# Side-chain swaps in a minibinder against a thioredoxin-like protein

The target was a thioredoxin-like protein from Dothideomycetes.

Target sequence: MNVALNRKRSASTPEPDDAGPRVSGIPFTEPLKRTKTEGELDEIDVISPSEAWPVDVPGILSSPTLPGPRGGNLQSHDNMANYAANSSILVFCVQGDNYQLHYNLLCSALPDLYALSPSLQAFVLCRDPSTHSPSTTAPFSLPLIQAVGPSYNHFVRLGLLHPIGGGLYPLDALVVVDARGRRRLVLPFGWGAGRHAGNAGGGRTVQSRLMEMLKGCIETLSHEP

Starting binder sequence: MTKDEKAEAAYDKMLKQSIKYKLTIVKQGGSEDFKNVKNEDDVKKLWEENKKQFLKLIKEEVD

In silico complex, binder last:
């Protein structure tokens, strides 16, 4: 089948599940083979240790674990209990509000991530835990860390401030922190309100690329000294 | 570095991040608040409008 011919037909619409090539010579404008969003994904890389944002891991993990998600049953969680300094890679699911696509994708991927890095730990950093819902893809929930308290703002500490929302909302993102407490990857999924754009269902190619970048990052970091 | 210099550096790093991911973020987020954010200059305007407040918040976290 001529996959190239199909790409000519539909460049002007959201690109569901289409694994658009990264081939040079194709501008980021419609009606091209690739959406502008796919072009931005080419710019996402694992951040080198020398350029990486330093993260106060003990400060974040010492924050209260909030009651379980709406409709779920979480028990109390000691966020530090399974954290191994200099060994554990951390994945933070950062949520400003109702947006949970990235949470569901993370939960689906966790078995693969644990296989790549057995001491890996994953947490939700949420602004309002009452808006958090159980995963649609997994029989478990991740610990919910209160991201903004009276004397701290973990969104600021992670360098994830959203330009709208007065400094109290984050980029909705999956964030990887290496074993040395350095922010090594930011995978953005949305700007704030937690609603998927009309492209969320049509953005499966983008979702797949973001999740492959996550797995690749974890694999790379698992081999670092 | 002074606290002010640390905050400016952090602000600049976050601005660069927002510019780098602007289109992915706009397409996937809540569109009502962001439908007029179409290019790099729109992102820069949002950050500039809030710069004083963001620097204040950042300074509270850097020490």
């Amino acid at each position: 089948m001529n996959v190239a011919l199909n790409r000519k037909r539909s460049a002007s619409t959201p690109e569901p599940d289409d694994a658009g090539p990264r081939v040079s010579g194709i501008p980021f404008t419609e009606p091209l083979k690739r959406t502008k969003t796919e072009g931005e994904l080419d710019e996402i890389d694992v951040i080198s240790p020398s350029e990486a944002w330093p993260v106060d891991v003990p400060g974040i993990l010492s924050s209260p674990t909030l009651p379980g998600p709406r409709g779920g049953n979480l028990q109390s969680h000691d966020n530090m209990a399974n954290y191994a300094a200099n060994s554990s890679i951390l994945v933070f699911c950062v949520q400003g509000d109702n947006y949970q696509l990235h949470y569901n994708l993370l939960c689906s991927a966790l078995p693969d991530l644990y296989a790549l890095s057995p001491s890996l730990q994953a947490f939700v950093l949420c602004r309002d835990p009452s808006t958090h819902s159980p995963s649609t893809t997994a029989p478990f929930s991740l610990p919910l860390i209160q991201a903004v308290g009276p004397s701290y703002n973990h969104f600021v500490r992670l360098g994830l401030l959203h330009p709208i929302g007065g400094g109290l909302y984050p980029l909705d993102a999956l964030v990887v922190v290496d074993a040395r407490g350095r922010r090594r990857l930011v995978l953005p999924f949305g700007w704030g309100a937690g609603r998927h754009a009309g492209n969320a269902g049509g953005g499966r190619t983008v979702q797949s690329r973001l999740m492959e970048m996550l797995k690749g990052c974890i694999e790379t970091l698992s081999h670092e000294p | 570095m002074t606290k002010d210099e640390k905050a400016e550096a952090a602000y600049d790093k976050m601005l660069k991040q927002s510019i780098k991911y602007k289109l992915t973020i706009v397409k996937q987020g809540g569109s009502e608040d962001f439908k007029n954010v179409k290019n790099e200059d729109d992102v820069k305007k949002l950050w500039e409008e809030n710069k004083k407040q963001f620097l204040k918040l950042i300074k509270e976290e850097v020490d």

All structures were modelled, and every binding outcome was a prediction drawn from them, not a measurement.

## The second helix and the target's P163 loop

The first trial made the swap L57V in the binder's second helix, where leucine had rested against target G167. Predicted affinity fell sharply relative to the starting design, which remained the incumbent, or best design so far. The variant could not be placed reliably on the target. Valine is shorter than leucine and less suited to a helix, which may have mattered in this particular sequence.

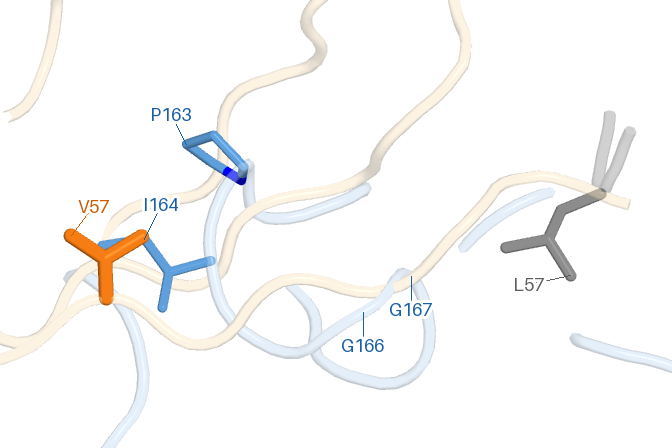
L57V laid onto the earlier pose, with the old side chain gray, the new one orange, and target P163, I164, G166 and G167 blue. In every panel, a dashed line is a polar contact in that particular model; a bond that most other predictions lack is treated as absent in the text.

F54L altered a residue one turn away, whose ring had touched target L161, P163 and G167. The models pointed to a probable gain in affinity, and the variant became the incumbent. Leucine kept only the P163 contact. The binder shifted, bringing its L57 onto target L161 and its K22 onto target E40, while its Q17 and K20 lost hydrogen bonds to the target backbone. A smaller hydrophobic side chain may have let the helix settle better against the loop.

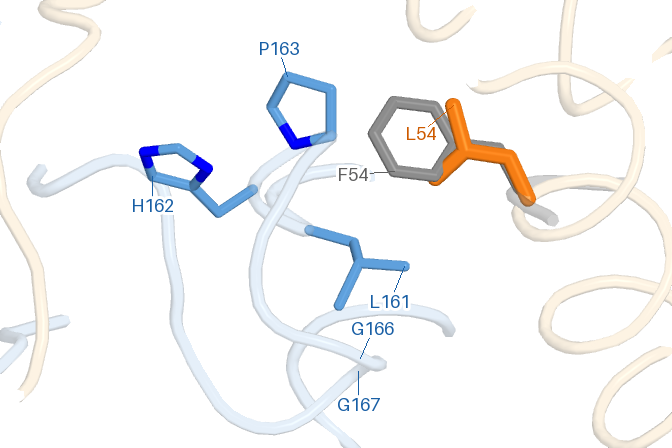
F54L beside target L161, H162, P163, G166 and G167.

## The first helix, the connecting loop and their neighbours

I25S replaced a first-helix isoleucine that lay against target P163. The swap was predicted to leave binding about the same and was not kept. In a shifted pose, serine only grazed target H162, L171, D172 and G190, suggesting that the isoleucine's packing contributed little at this stage.

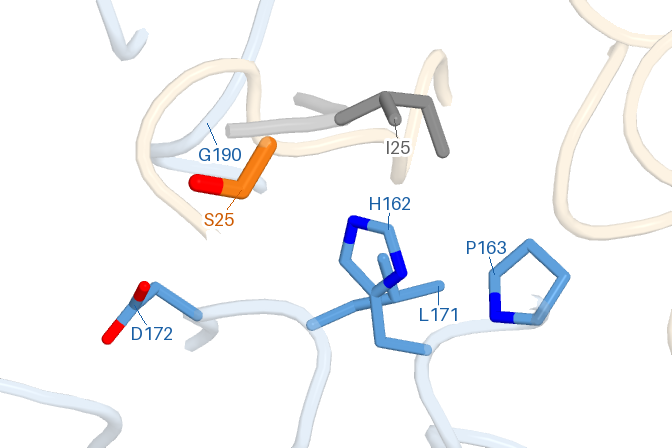
I25S with target H162, P163, L171, D172 and G190.

The next trial paired F34Y and N39T in the binder's connecting loop. F34 had touched target I164, whereas N39 had no lasting partner on the target. The modelled variant bound about as favorably as the incumbent, and neither swap was retained. Tyrosine still met I164 and threonine remained uninvolved, so the interface had apparently gained nothing new.

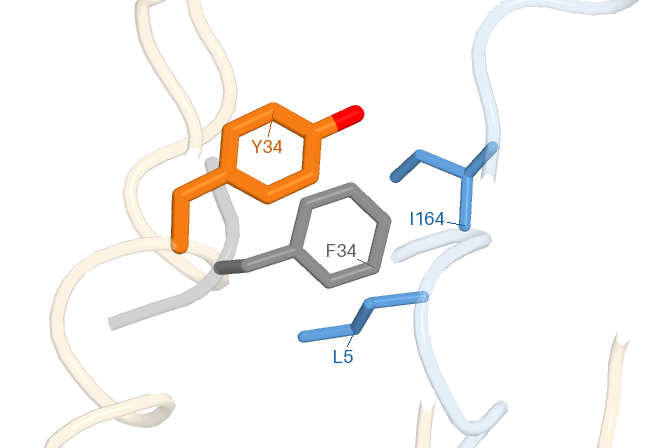
F34Y near target L5 and I164, with the old binder laid onto the new pose.

V26W was then combined with L57V. Binder V26, in the first helix, had touched target L5 and R7, while binder L57 lay against target L161 and G167. Computed affinity increased, and both swaps entered the incumbent. Tryptophan found no consistent partner, and valine kept only G167. As the pose moved, binder Q17 and Q53 gained hydrogen bonds to the backbones of target G159 and G166, respectively, and binder D33 reached target I164. The benefit may therefore have been indirect, and it could not be assigned to either swap. L57V, so costly alone, was tolerated alongside L54 and W26.

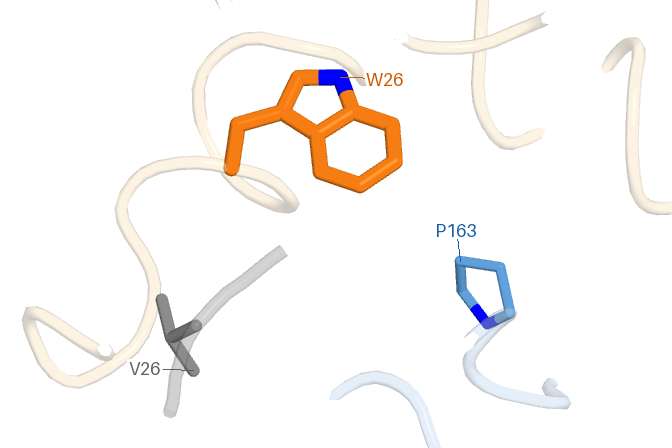
V26W and target P163, with the old binder laid onto the new pose.

K13T and L46F changed one residue in each helix. The lysine had contacted target W53, and the leucine target P163 and I164. The prediction suggested no real difference in affinity, so the incumbent stood. Both replacements kept the same partners, implying some latitude in the side chains covering these surfaces.

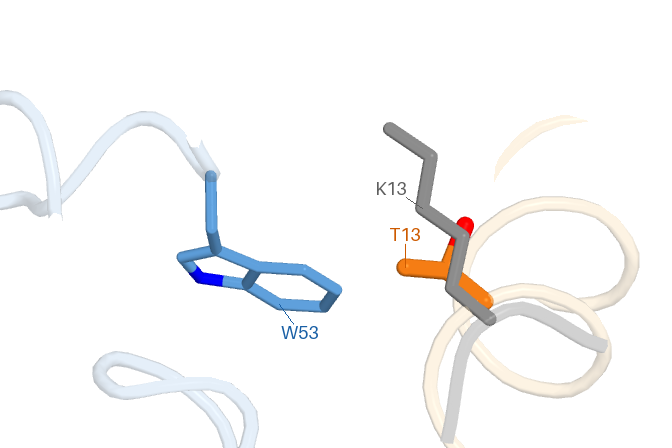
K13T beside target W53.

## Polar contacts along the target's 152–167 stretch

L54S and E61R came together in the second helix. Binder L54 had touched target P163. Binder E61 had lain against target Y152, N153 and V156, hydrogen-bonded to the N153 backbone and formed a salt bridge with target R157. The pair was predicted to weaken binding greatly and was dropped. No dependable pose emerged. Serine removed hydrophobic bulk, and arginine would bring positive charge near R157; either could have been responsible.

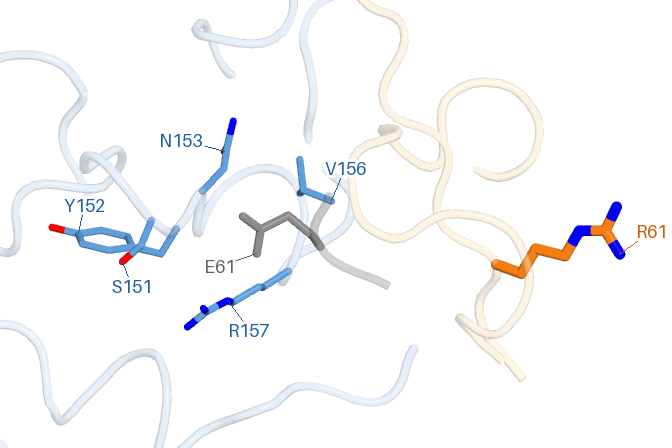
E61R laid onto the earlier pose, with target S151, Y152, N153, V156 and R157.

Q53E and I58L followed in the same helix. The glutamine had touched target G166 and hydrogen-bonded to its backbone, and the isoleucine had contacted target V156 and L161. In the modelled complex, the variant bound far less favorably than the incumbent and was set aside. Glutamate stayed against G166 without the hydrogen bond, while leucine retained only V156. Glutamate cannot donate a hydrogen bond as glutamine does, but the lost L161 packing was an equally plausible cause.

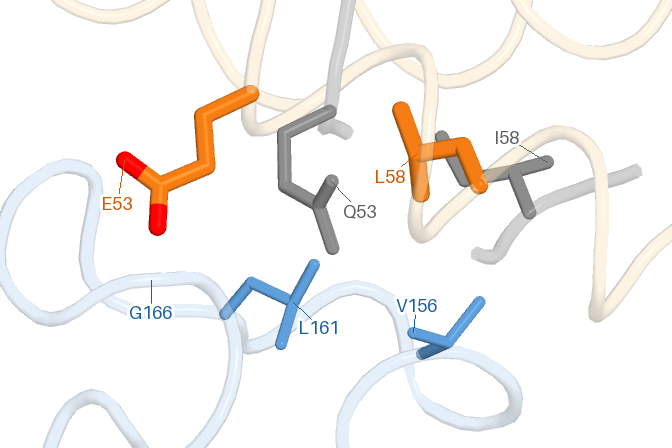
I58L and Q53E with target V156, L161 and G166.

N50M replaced a second-helix asparagine that sat against target P163. Predicted affinity dropped steeply, leaving the incumbent in place. With no trustworthy pose, contacts could not explain the loss, although a longer, nonpolar side chain may have fitted poorly so close to the target loop.

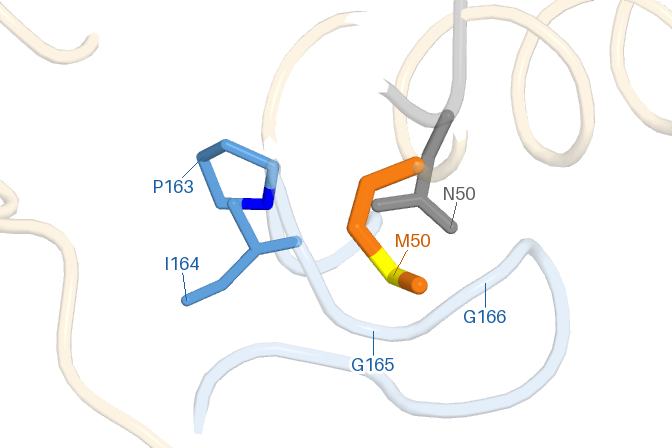
N50M near target P163, I164, G165 and G166.

D33N removed the charge from a binder loop residue that touched target I164. The models indicated essentially unchanged affinity, and the swap was not carried forward. Asparagine only brushed I164, so neither the charge nor that contact seemed essential.

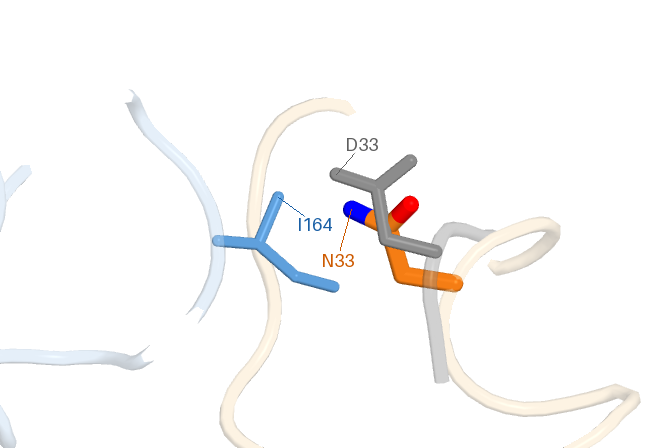
D33N beside target I164.

## The surface around target L171 and P188

K22I changed a first-helix lysine that by then made only glancing contact with target E40. The swap was predicted to strengthen binding and joined the incumbent. Isoleucine packed against target P163 and L171. In the adjusted pose, binder Y21 gained target L160 and L171, and binder W26 reached target H196, although binder Q17 lost its bond to target G159. Exchanging a barely engaged charge for a branched hydrocarbon probably extended the hydrophobic centre of the interface.

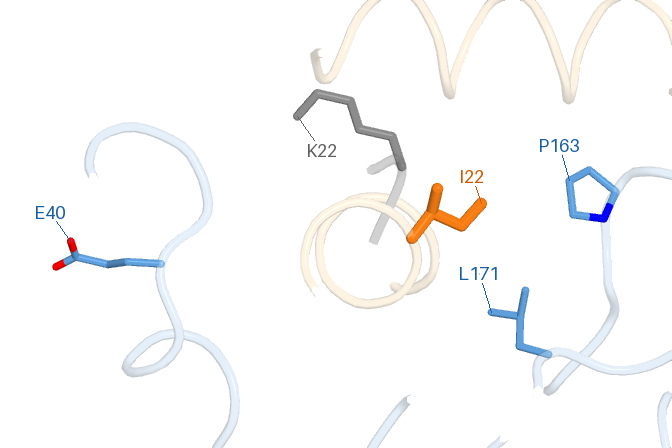
K22I with target E40, P163 and L171.

G29Y placed a ring in the connecting loop, where glycine had skimmed target G194, R195 and H196. The modelled variant bound less favorably than the incumbent and was not kept. Tyrosine met target H196 and V206, and binder W26 gained new partners. However, binder Y21 lost target L160 and L171, and binder I22 lost target P163. The added bulk appeared to draw the binder away from more useful packing.

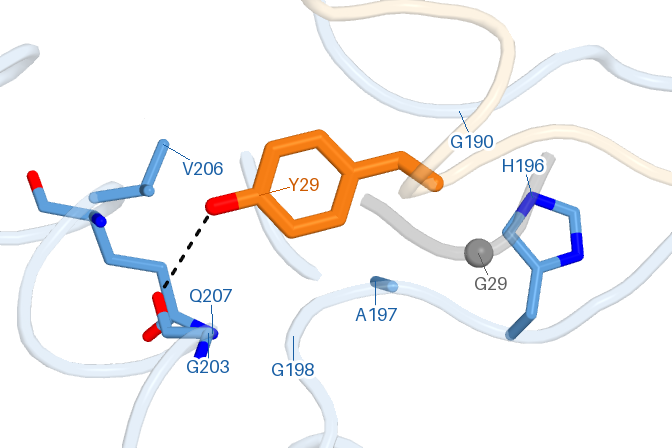
G29Y with target G190, H196, A197, G203, V206 and Q207, the old binder laid onto the new pose.

Y21L replaced a first-helix tyrosine that spanned target I44, L160, L171, V186 and P188. Computed affinity decreased, and the tyrosine stayed. Leucine held I44, V186 and P188 but missed the two target leucines, and binder W26 and Q28 also lost contacts. The patch probably needed the reach of the aromatic ring.

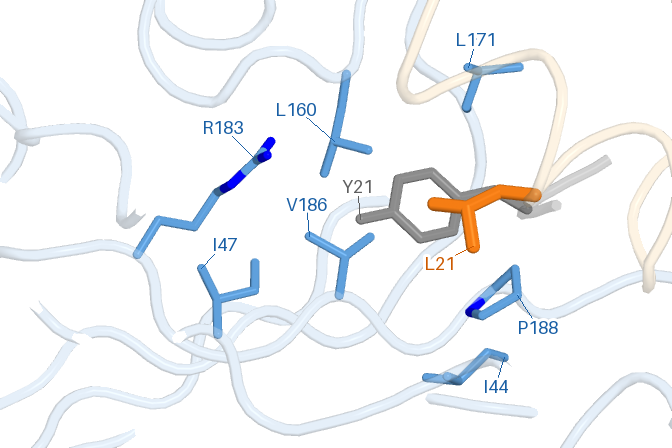
Y21L among target I44, I47, L160, L171, R183, V186 and P188.

## The target's glycine-rich loops

V57E introduced a charge where the binder's valine touched target G167. The prediction showed no real change in affinity, and valine was retained. Glutamate lay against target G167 and L168 and hydrogen-bonded to target N153. Those gains may have been offset elsewhere, as binder W26 left target H196 and binder Q28 lost its backbone bond with target G192.

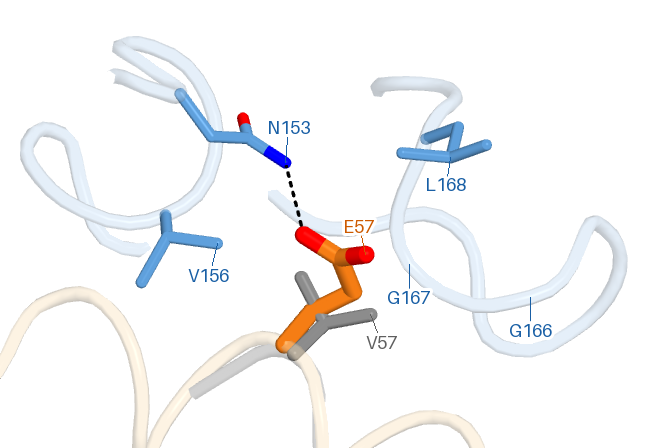
V57E with target N153, V156, G166, G167 and L168.

Q28T and N50F replaced an amide in each helix. Binder Q28 had hydrogen-bonded to target Q207 and the backbones of target P188, G190 and G192, while packing among residues including target F189, G203 and V206. Binder N50 had touched target P163 and bonded to its backbone. The pair was predicted to weaken binding severely and was discarded. No reliable complex was obtained. Threonine was probably too short for the glutamine's network, and phenylalanine has no side-chain hydrogen-bond donor, but their effects could not be separated.

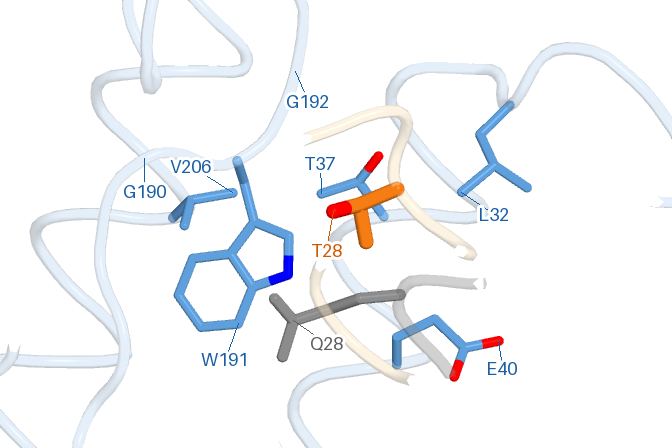
Q28T with target L32, T37, E40, G190, W191, G192 and V206.

## The interface as a whole

The best design carried K22I, V26W, F54L and L57V, and was predicted to bind far better than the start.

Final binder sequence: MTKDEKAEAAYDKMLKQSIKYILTIWKQGGSEDFKNVKNEDDVKKLWEENKKQLLKVIKEEVD

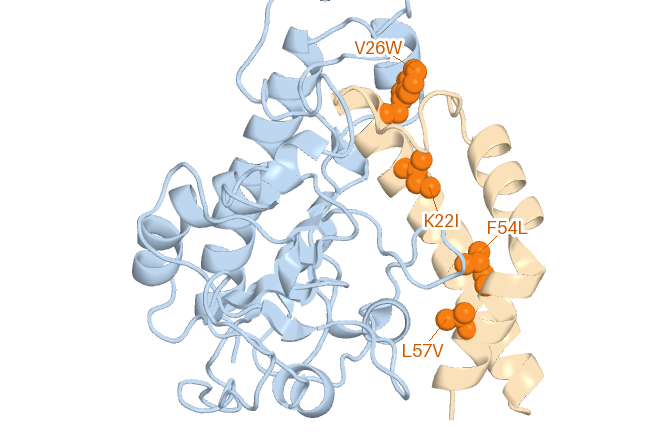
The final complex, with the target pale blue, the binder pale orange and the side chains that differ from the start as orange spheres.

The predictions favored hydrophobic coverage of target P163, L171 and P188, supplied by an aromatic residue at binder position 21, isoleucine rather than lysine at 22, and leucine rather than phenylalanine at 54. Around that centre, they favored keeping binder N50 against the P163 loop. They also supported binder Q28 for its bonds to the target backbone, Q53 beside target G166, I58 against target L161 and an acidic residue at 61 opposite target R157, although these were changed only in pairs.

Binder positions 13, 25, 33, 34, 39 and 46 tolerated the alternatives tried. Position 57 depended on its context, and tryptophan at 26 was favored in combination with valine there. The predictions argued against a bulky ring at binder position 29, shortening 21 to leucine and placing large nonpolar residues at 50. Less directly, they also disfavored a small polar residue at 54 or a positive charge at 61.